# Editing a minibinder against a DUF2493 protein

The target is a DUF2493 domain-containing protein from Bacteroidales. Its binding site combines helices and loops, with nonpolar side chains lying among many lysines and arginines.

Target sequence: MTDYRVIIAGSRSFNDYALLREHCLSILQEKMKTHRVIIVSGHARGADSLGERFANEFRLPFELHPAKWRLLGKAAGMVRNAEMAKCSDALIAFWDGKSRGTGHMIKFARRNGLDISILDYTRIKAGNITIASPLPSKPVVQSLDDIKQKMSNTSFKR

The starting binder has 66 residues and meets this site with three strands, two helices and several loops.

Starting sequence: MSEFFAIKAKDYIYLSDGVMVILYIDEYDIEFELPMSYFNSLSEEERKEYARLAAELAKRYKEEEQ

Here is the predicted structure of the unmutated complex.
């Protein structure tokens, strides 16, 4: 049976298991018939922890990718998210439209060609389910020559 | 291009998301993105210099927000 590796991720404040369970089943129930579905978790509070609960309820294998905060500092979450995106087939994200970490996860998943489902859970009570747009991309970073020119043309004011 | 890596220095980290290289400047919590081909064209010393200049630019961006 072919593996199907699914990241379940989202905001650390997300705490609605019933919503997560319903949404994940709607996406995964047919896959679970034909694939070995593996839940990939960043092992954070919120959506990550609820995704692990989902795996336990449906007896799905799961993999933990805790961020290496001691080793990598503030970048640890971003590194962990990039790692998960590289090794996975799909992302189911529970996003408030604002979380920078979840926005990074979505961006990395898109770049790696994952199947993506995004639920903006802050809009469910208003009767809408939306697929969130990617975060605005930063400008393409300039070459060394461009940066040197930019730095020489700018004075800093404090 | 599909290679995952993370190259940590004291003040910054280079990491790959599978397609792009991301340079994260820890002190200012700002990220820059580079094409993988451009990153690969840089020597180790040029990558350090890129990171140094990016950190100076990040400082300026943060000061402009305030």
């Amino acid at each position: 049976m072919t593996d199907y590796r699914v990241i379940i991720a989202g905001s650390r404040s997300f705490n609605d298991y019933a919503l997560l369970r319903e949404h994940c089943l709607s996406i995964l129930q047919e896959k679970m018939k034909t694939h070995r579905v593996i839940i990939v978790s960043g092992h954070a509070r919120g959506a990550d922890s609820l995704g692990e609960r989902f795996a336990n309820e449906f007896r799905l294998p799961f993999e933990l990718h805790p961020a290496k905060w001691r080793l990598l500092g503030k970048a640890a979450g971003m590194v962990r998210n990039a790692e998960m995106a590289k090794c996975s087939d799909a992302l189911i994200a529970f996003w408030d439209g604002k979380s920078r970490g979840t926005g990074h996860m979505i961006k990395f998943a898109r770049r790696n060609g994952l199947d993506i489902s995004i639920l903006d859970y802050t809009r469910i009570k208003a009767g809408n389910i939306t697929i969130a747009s990617p975060l605005p991309s930063k400008p393409v970073v300039q070459s060394l020559d461009d940066i040197k020119q930019k730095m020489s043309n700018t004075s800093f004011k404090r | 291009m599909s290679e995952f890596f993370a190259i940590k220095a004291k003040d910054y980290i280079y990491l790959s998301d599978g397609v792009m290289v991301i340079l994260y400047i820890d002190e200012y919590d700002i990220e820059f993105e580079l094409p993988m081909s451009y990153f690969n064209s840089l020597s180790e010393e040029e990558r350090k210099e890129y990171a140094r200049l990016a950190a100076e630019l990040a400082k300026r961006y943060k000061e402009e927000e305030q």

All structures and outcomes here are computed predictions, so real binding may differ. Each design makes one edit to the best design so far, initially the starting binder.

## Tyrosine in place of Ile13

Would tyrosine in place of Ile13 strengthen the binder's grip? No, the predicted grip weakens. Ile13, on the first strand, only grazes the target's Leu72, Ala75 and Val79. With tyrosine, the binder cannot be placed reliably, perhaps because the ring needs more room than this surface allows. Isoleucine stays.

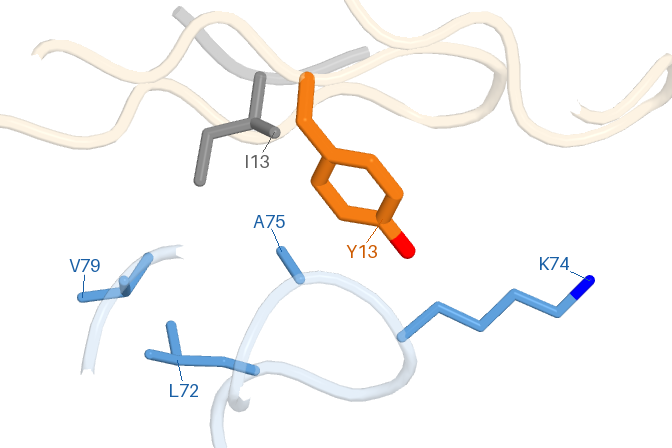
Tyrosine (new side chain, orange) in place of Ile13 (old side chain, gray), with target residues Leu72, Lys74, Ala75 and Val79 in blue. These views use one predicted model apiece and draw its polar contacts as dashes; the text follows the consensus of the predictions, so the two can differ.

## Isoleucine in place of Glu33

Is isoleucine in place of Glu33 bad news for binding? Yes, binding is expected to suffer. On the third strand, Glu33 forms salt bridges with the target's Lys107 and Arg111. Isoleucine cannot pair with either charge, which may explain why no dependable binding arrangement emerges. Glutamate is retained.

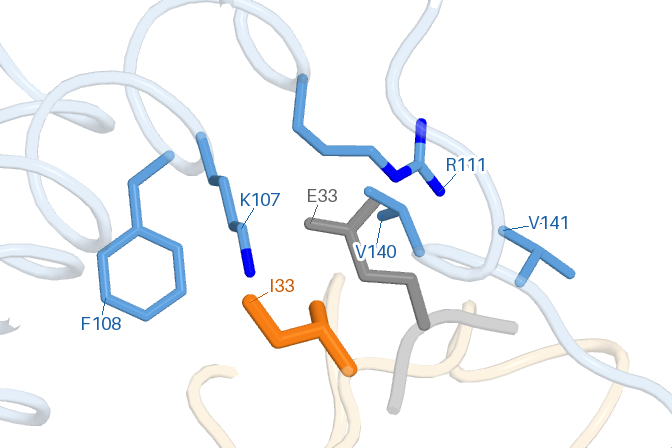
Isoleucine in place of Glu33, with target Lys107, Phe108 and Arg111.

## Glutamine in place of Glu31

Does glutamine in place of Glu31 help, hurt or make no difference? It hurts predicted binding. This third-strand glutamate forms salt bridges with the target's Arg100 and Lys107, and both hydrogen-bonds to and rests against its His104. Glutamine leaves the binder's position uncertain. Its shape is similar, so the missing charge is the likely cause, and the edit is dropped.

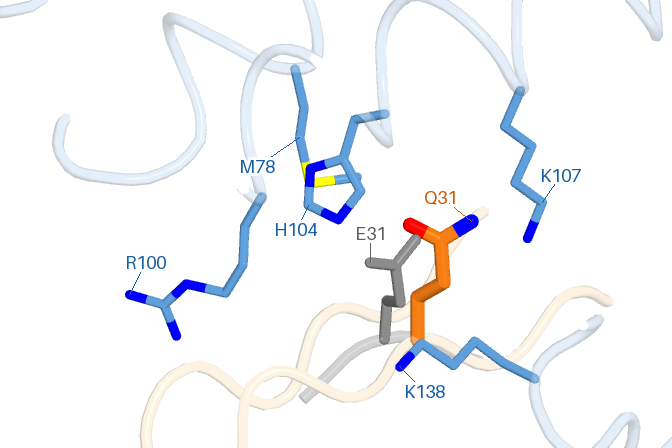
Glutamine in place of Glu31, with target Arg100, His104 and Lys107.

## Leucine in place of Glu31

Can leucine in place of Glu31 beat the best design so far? No, its predicted binding falls short, and glutamate stays. The complex is too uncertain to show new contacts. Leucine offers neither a charge for the target's Arg100 and Lys107 nor a side-chain hydrogen bond for its His104, so it probably suits this polar patch poorly.

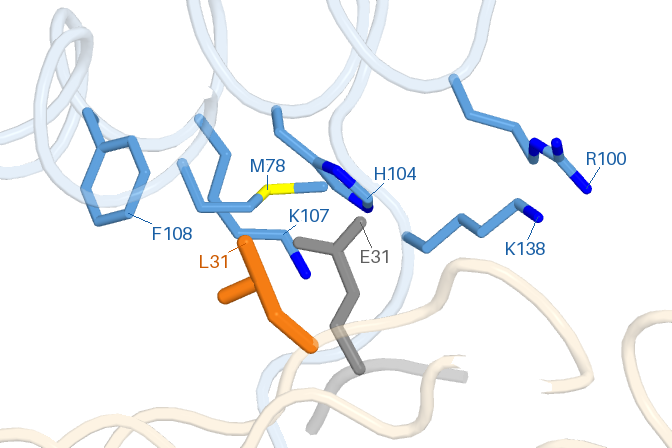
Leucine in place of Glu31, with target Arg100, His104 and Lys107.

## Serine in place of Ile22

Would serine in place of Ile22 tighten the hold on the target? No, the modelled hold loosens. From the second strand, Ile22 lies against the target's Met78 and Phe108. Small, polar serine would probably leave that hydrophobic surface poorly covered, and the binder finds no clear placement. The edit is set aside.

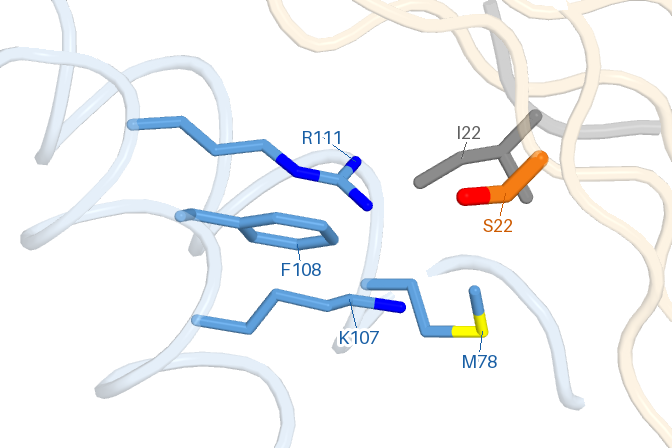
Serine in place of Ile22, with target Met78 and Phe108.

## Serine in place of Gly18

Does serine in place of Gly18 spell trouble? Yes, predicted binding suffers, so glycine stays. This loop residue only brushes the target's Asn112, yet serine yields no reliable complex. That faint contact does not explain the loss. Possibly the loop needs backbone angles that glycine adopts more easily than other residues.

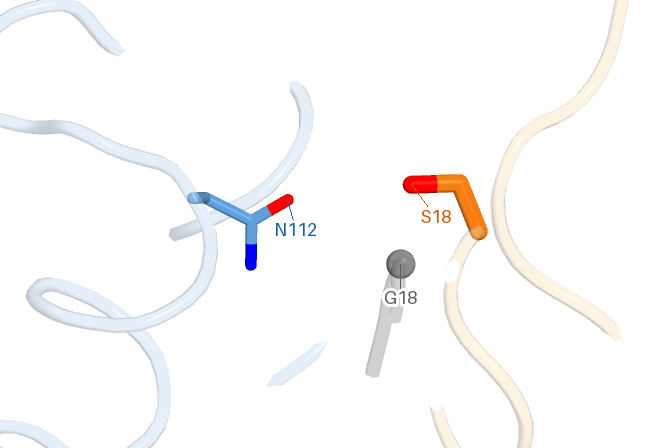
Serine in place of Gly18, laid onto the earlier design's pose, with target Asn112.

## Tyrosine in place of Met20

Is tyrosine in place of Met20 helpful, harmful or neutral? It is predicted to be neutral and is not kept. Both side chains reach from a binder loop to lie against the target's Arg111. Elsewhere, the binder's Ile22 loses contact with target Met78, and its Asp29 loses a backbone hydrogen bond to target Arg100, with no evident net cost.

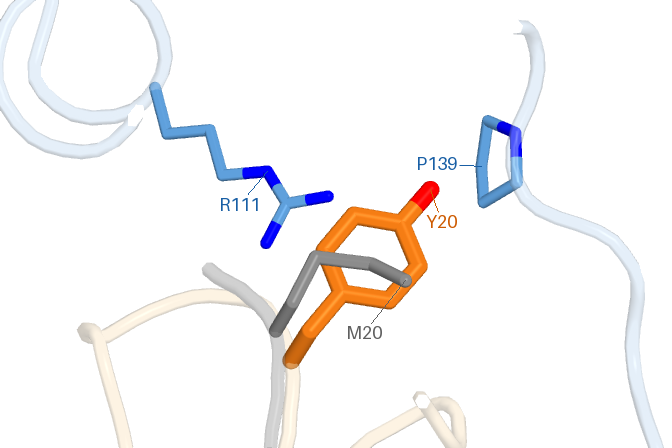
Tyrosine in place of Met20, with target Arg111 and Pro139.

## Tyrosine in place of Glu63

Can the design with tyrosine in place of Glu63 out-bind the best so far? No, the prediction is a tie, and glutamate remains. Glu63, on the second helix, scarcely reaches the target's Phe156 and Arg158, and tyrosine makes no consistent contact, suggesting a peripheral position. The binder's Arg60 gains a hydrogen bond to the backbone of target Lys150, while its Asp29 loses the backbone bond to target Arg100.

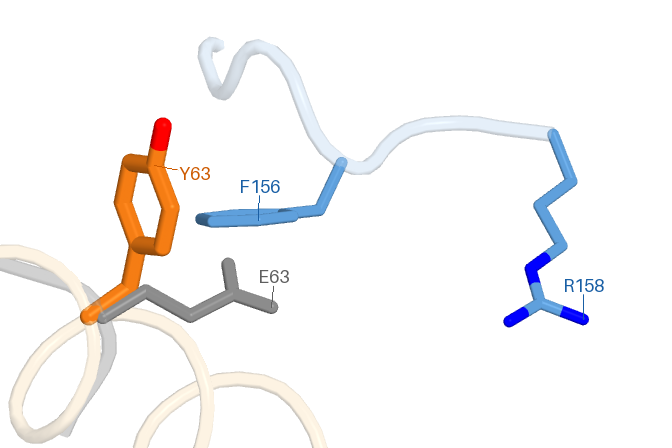
Tyrosine in place of Glu63, with target Phe156 and Arg158.

## Phenylalanine in place of Met20

Would phenylalanine in place of Met20 strengthen binding? No, binding is expected to weaken, so methionine stays. Its contact with the target's Arg111 gives way to an uncertain complex. Since tyrosine is tolerated here, ring size alone is an unlikely cause. Perhaps a ring needs a polar hydroxyl in this loop, but the contacts do not settle it.

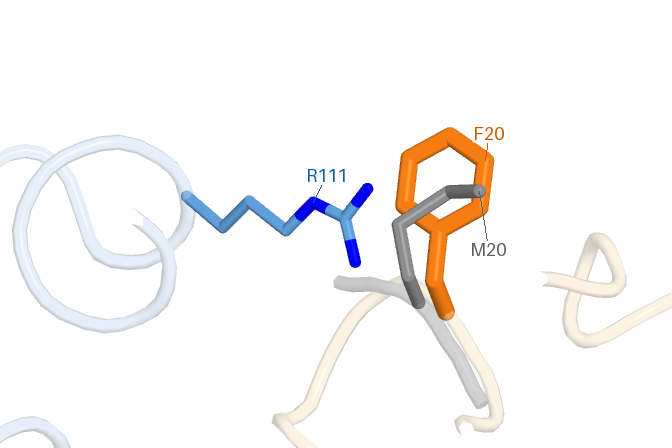
Phenylalanine in place of Met20, with target Arg111.

## Tyrosine in place of Phe32

Is tyrosine in place of Phe32 bad news? No, predicted binding is about the same. On the third strand, Phe32 rests against the target's Val141, whereas tyrosine merely skims its Gln142. The binder's Pro35 takes up contact with Val141, possibly compensating, and its Phe4 loses contact with target Lys86. The edit is not carried forward.

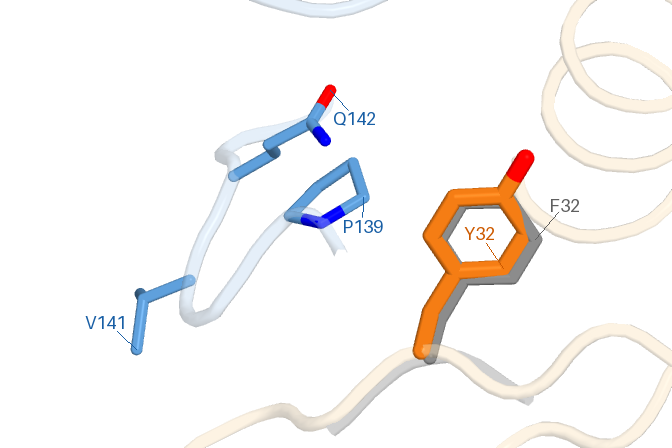
Tyrosine in place of Phe32, with target Pro139, Val141 and Gln142.

## Lysine in place of Glu56

Does lysine in place of Glu56 help, hurt or do neither? Neither, by prediction, so glutamate stays. Both side chains lean from the second helix onto the target's Met151, suggesting that their carbon chains matter more here than their charges. The binder's Phe4 again loses contact with target Lys86.

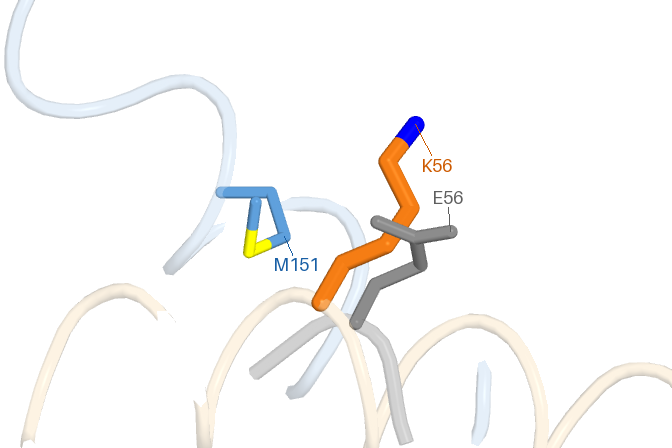
Lysine in place of Glu56, with target Met151.

## Glutamine in place of Leu15

Can glutamine in place of Leu15 outdo the best design so far? No, it falls short in modelled binding. Leu15, on the first strand, covers the target's Met78 and Val79. With glutamine there is no trustworthy placement, plausibly because burying an amide against nonpolar side chains costs its hydrogen bonds to water. The edit is dropped.

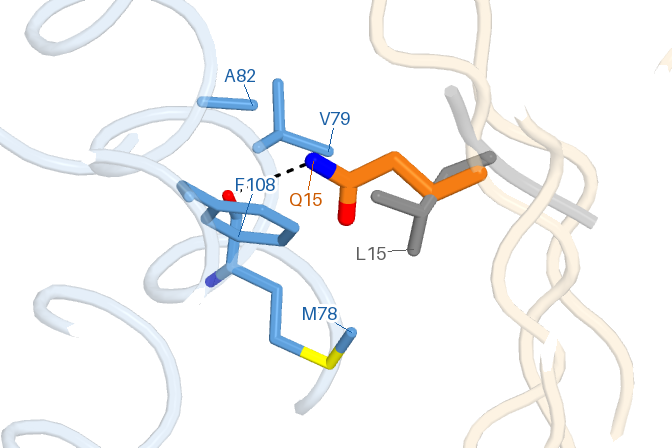
Glutamine in place of Leu15, with target Met78, Val79, Ala82 and Phe108.

## Valine in place of Ile13

Would valine in place of Ile13 strengthen the grip? Yes, the predicted grip is far stronger, making this the best design so far. Isoleucine only grazes the target's Leu72, Ala75 and Val79, but valine, one carbon smaller, settles against Ala75. Together with the tyrosine result, this suggests that less bulk lets the strand seat better. The gain comes even though the binder's Glu31 loses its packing against target His104 and its salt bridge to target Lys107.

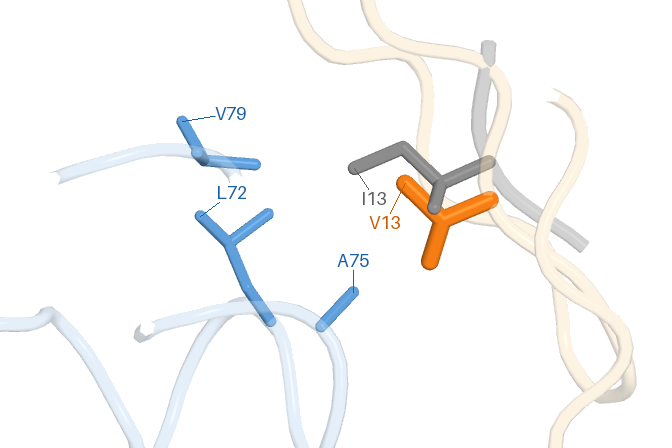
Valine in place of Ile13, with target Leu72, Ala75 and Val79.

## Lysine in place of Glu3

With Val13 carried forward, is lysine in place of Glu3 bad for binding? Yes, computed binding suffers. Glu3, in the binder's opening loop, forms a salt bridge with the target's Lys86. The new lysine hardly meets that residue, and probably turns attraction into repulsion. Glutamate stays.

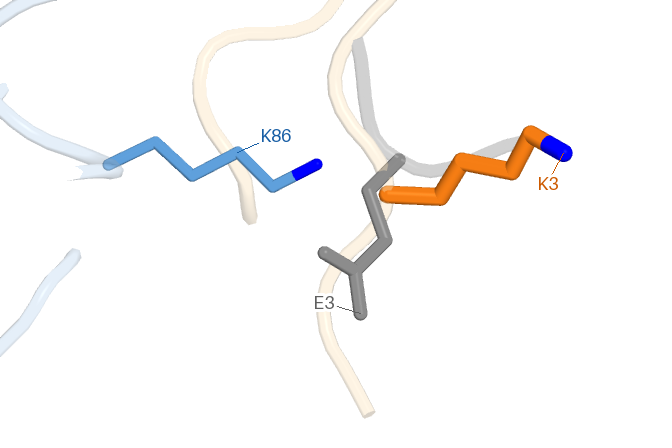
Lysine in place of Glu3, with target Lys86.

## Methionine in place of Arg60

How does methionine in place of Arg60 rate: helpful, harmful or neutral? It is very harmful to predicted binding and is dropped. From the second helix, Arg60 lies against target Met151 and hydrogen-bonds to that residue's backbone and to target Thr154. Methionine touches both residues but makes neither bond, suggesting that packing cannot replace arginine's hydrogen-bond donors.

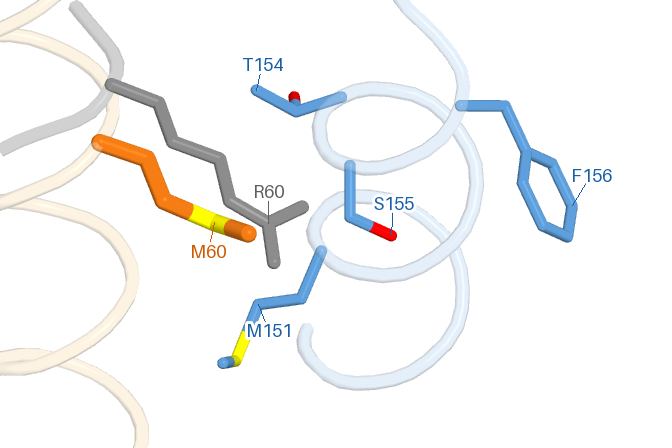
Methionine in place of Arg60, with target Met151 and Thr154.

## Phenylalanine in place of Leu15

Can the design with phenylalanine in place of Leu15 out-bind the best so far? Yes, it is predicted to, and Phe15 is carried forward with Val13. The ring keeps leucine's contacts with the target's Met78 and Val79 and also reaches its Ala82 and Phe108. Fuller hydrophobic coverage is the likely benefit, consistent with glutamine's poor showing. Meanwhile, the binder's Ser16 gains a backbone hydrogen bond to target Lys86, and its Ala6 loses contact with target Val79.

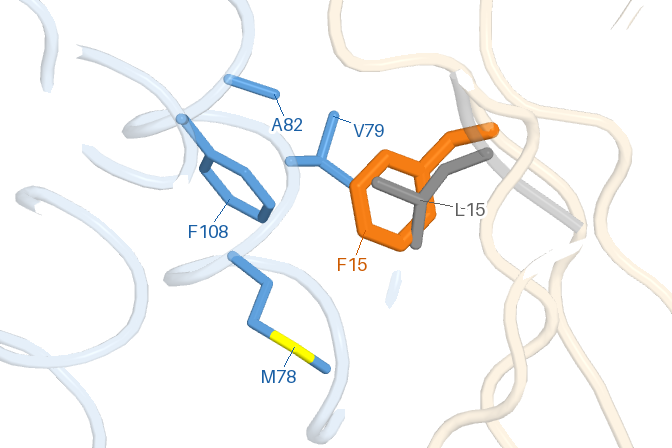
Phenylalanine in place of Leu15, with target Met78, Val79, Ala82 and Phe108.

## Proline in place of Gly18

Would proline in place of Gly18 firm up the grip? No, the expected grip is far weaker, and glycine stays. Glycine lightly touches the target's Lys86 and Asn112. Proline presses against Asn112, and the binder's Phe4 gains contact with target Ala82. However, the binder's Ser16 and Asp17 lose their backbone hydrogen bonds to target Lys86 and Asn112, and its Val19 leaves target Arg111. As with serine, the loop may be unable to keep the shape glycine allows.

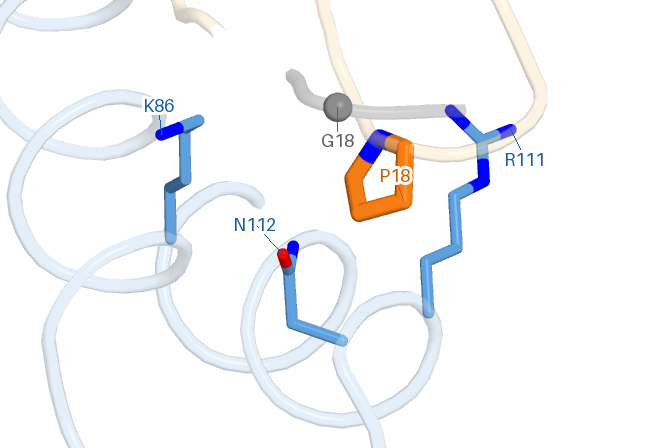
Proline in place of Gly18, with target Lys86, Arg111 and Asn112.

## Glutamate in place of Leu57

Is glutamate in place of Leu57 a setback? No, predicted binding holds about level, though the edit is not kept. Leu57, on the second helix, sits against the target's Ile147 and Met151, while glutamate just brushes its Lys150. The contacts do not explain why losing this packing costs so little.

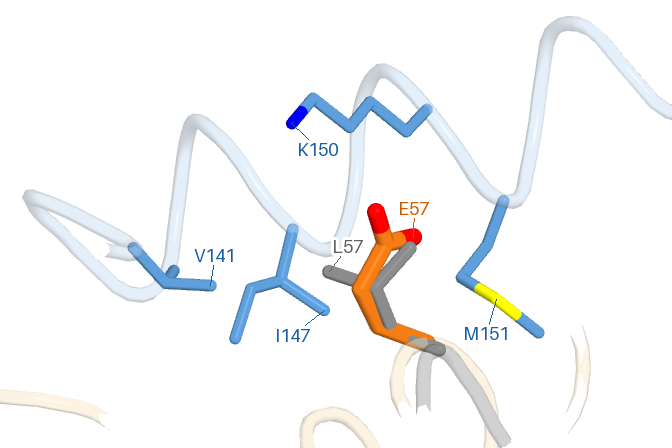
Glutamate in place of Leu57, with target Ile147, Lys150 and Met151.

## Glutamine in place of Glu31, alongside Val13 and Phe15

In this changed setting, does glutamine in place of Glu31 help, hurt or leave things level? It again hurts predicted binding and is dropped. Here glutamate forms a salt bridge with target Arg100, and both hydrogen-bonds to and lies against target His104. Glutamine keeps only the hydrogen bond, supporting the inference that the negative charge matters.

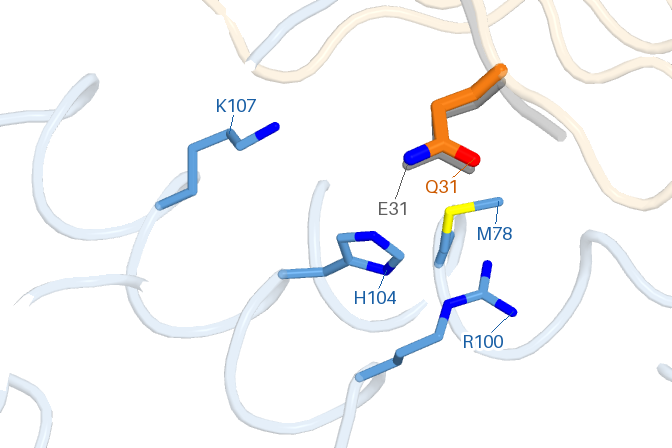
Glutamine in place of Glu31, with target Met78, Arg100, His104 and Lys107.

## What this target wants from a binder

The best design overall has valine in place of Ile13 and phenylalanine in place of Leu15. It is predicted to bind far better than the starting binder, with a confidently modelled interface.

Final sequence: MSEFFAIKAKDYVYFSDGVMVILYIDEYDIEFELPMSYFNSLSEEERKEYARLAAELAKRYKEEEQ

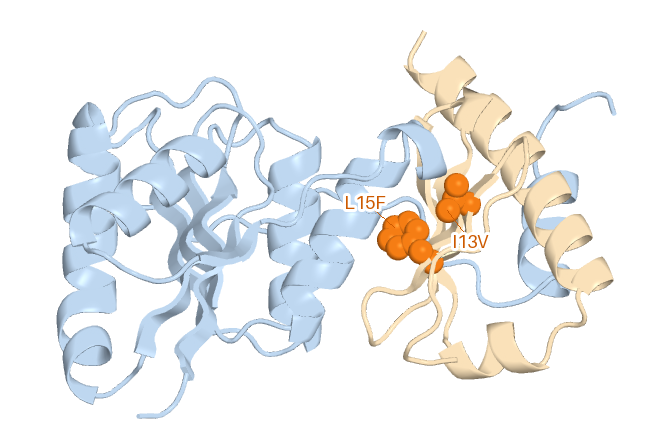
The final complex, with the target pale blue, the binder pale orange and the binder's Val13 and Phe15 side chains as orange spheres.

The predictions favor nonpolar strand residues sized to the surface they meet: compact valine at binder position 13 against target Ala75, phenylalanine at 15 across target Met78, Val79, Ala82 and Phe108, and isoleucine at 22 against that same Phe108. They disfavor bulk at 13 and polar side chains at 15 or 22.

Around this patch, they favor glutamates at binder positions 3, 31 and 33, facing the target's Lys86, its Arg100, and its Lys107 and Arg111, respectively. They also favor hydrogen-bonding arginine at 60 and glycine at 18, in the loop where the binder's Asp17 engages target Arg111 and Asn112. Binder positions 32, 56, 57 and 63 tolerate the edits tried without gaining from them, and 20 accepts tyrosine but not phenylalanine. The edits most to avoid, by prediction, are methionine at 60 and proline at 18, both of which touch the target but sacrifice hydrogen bonds.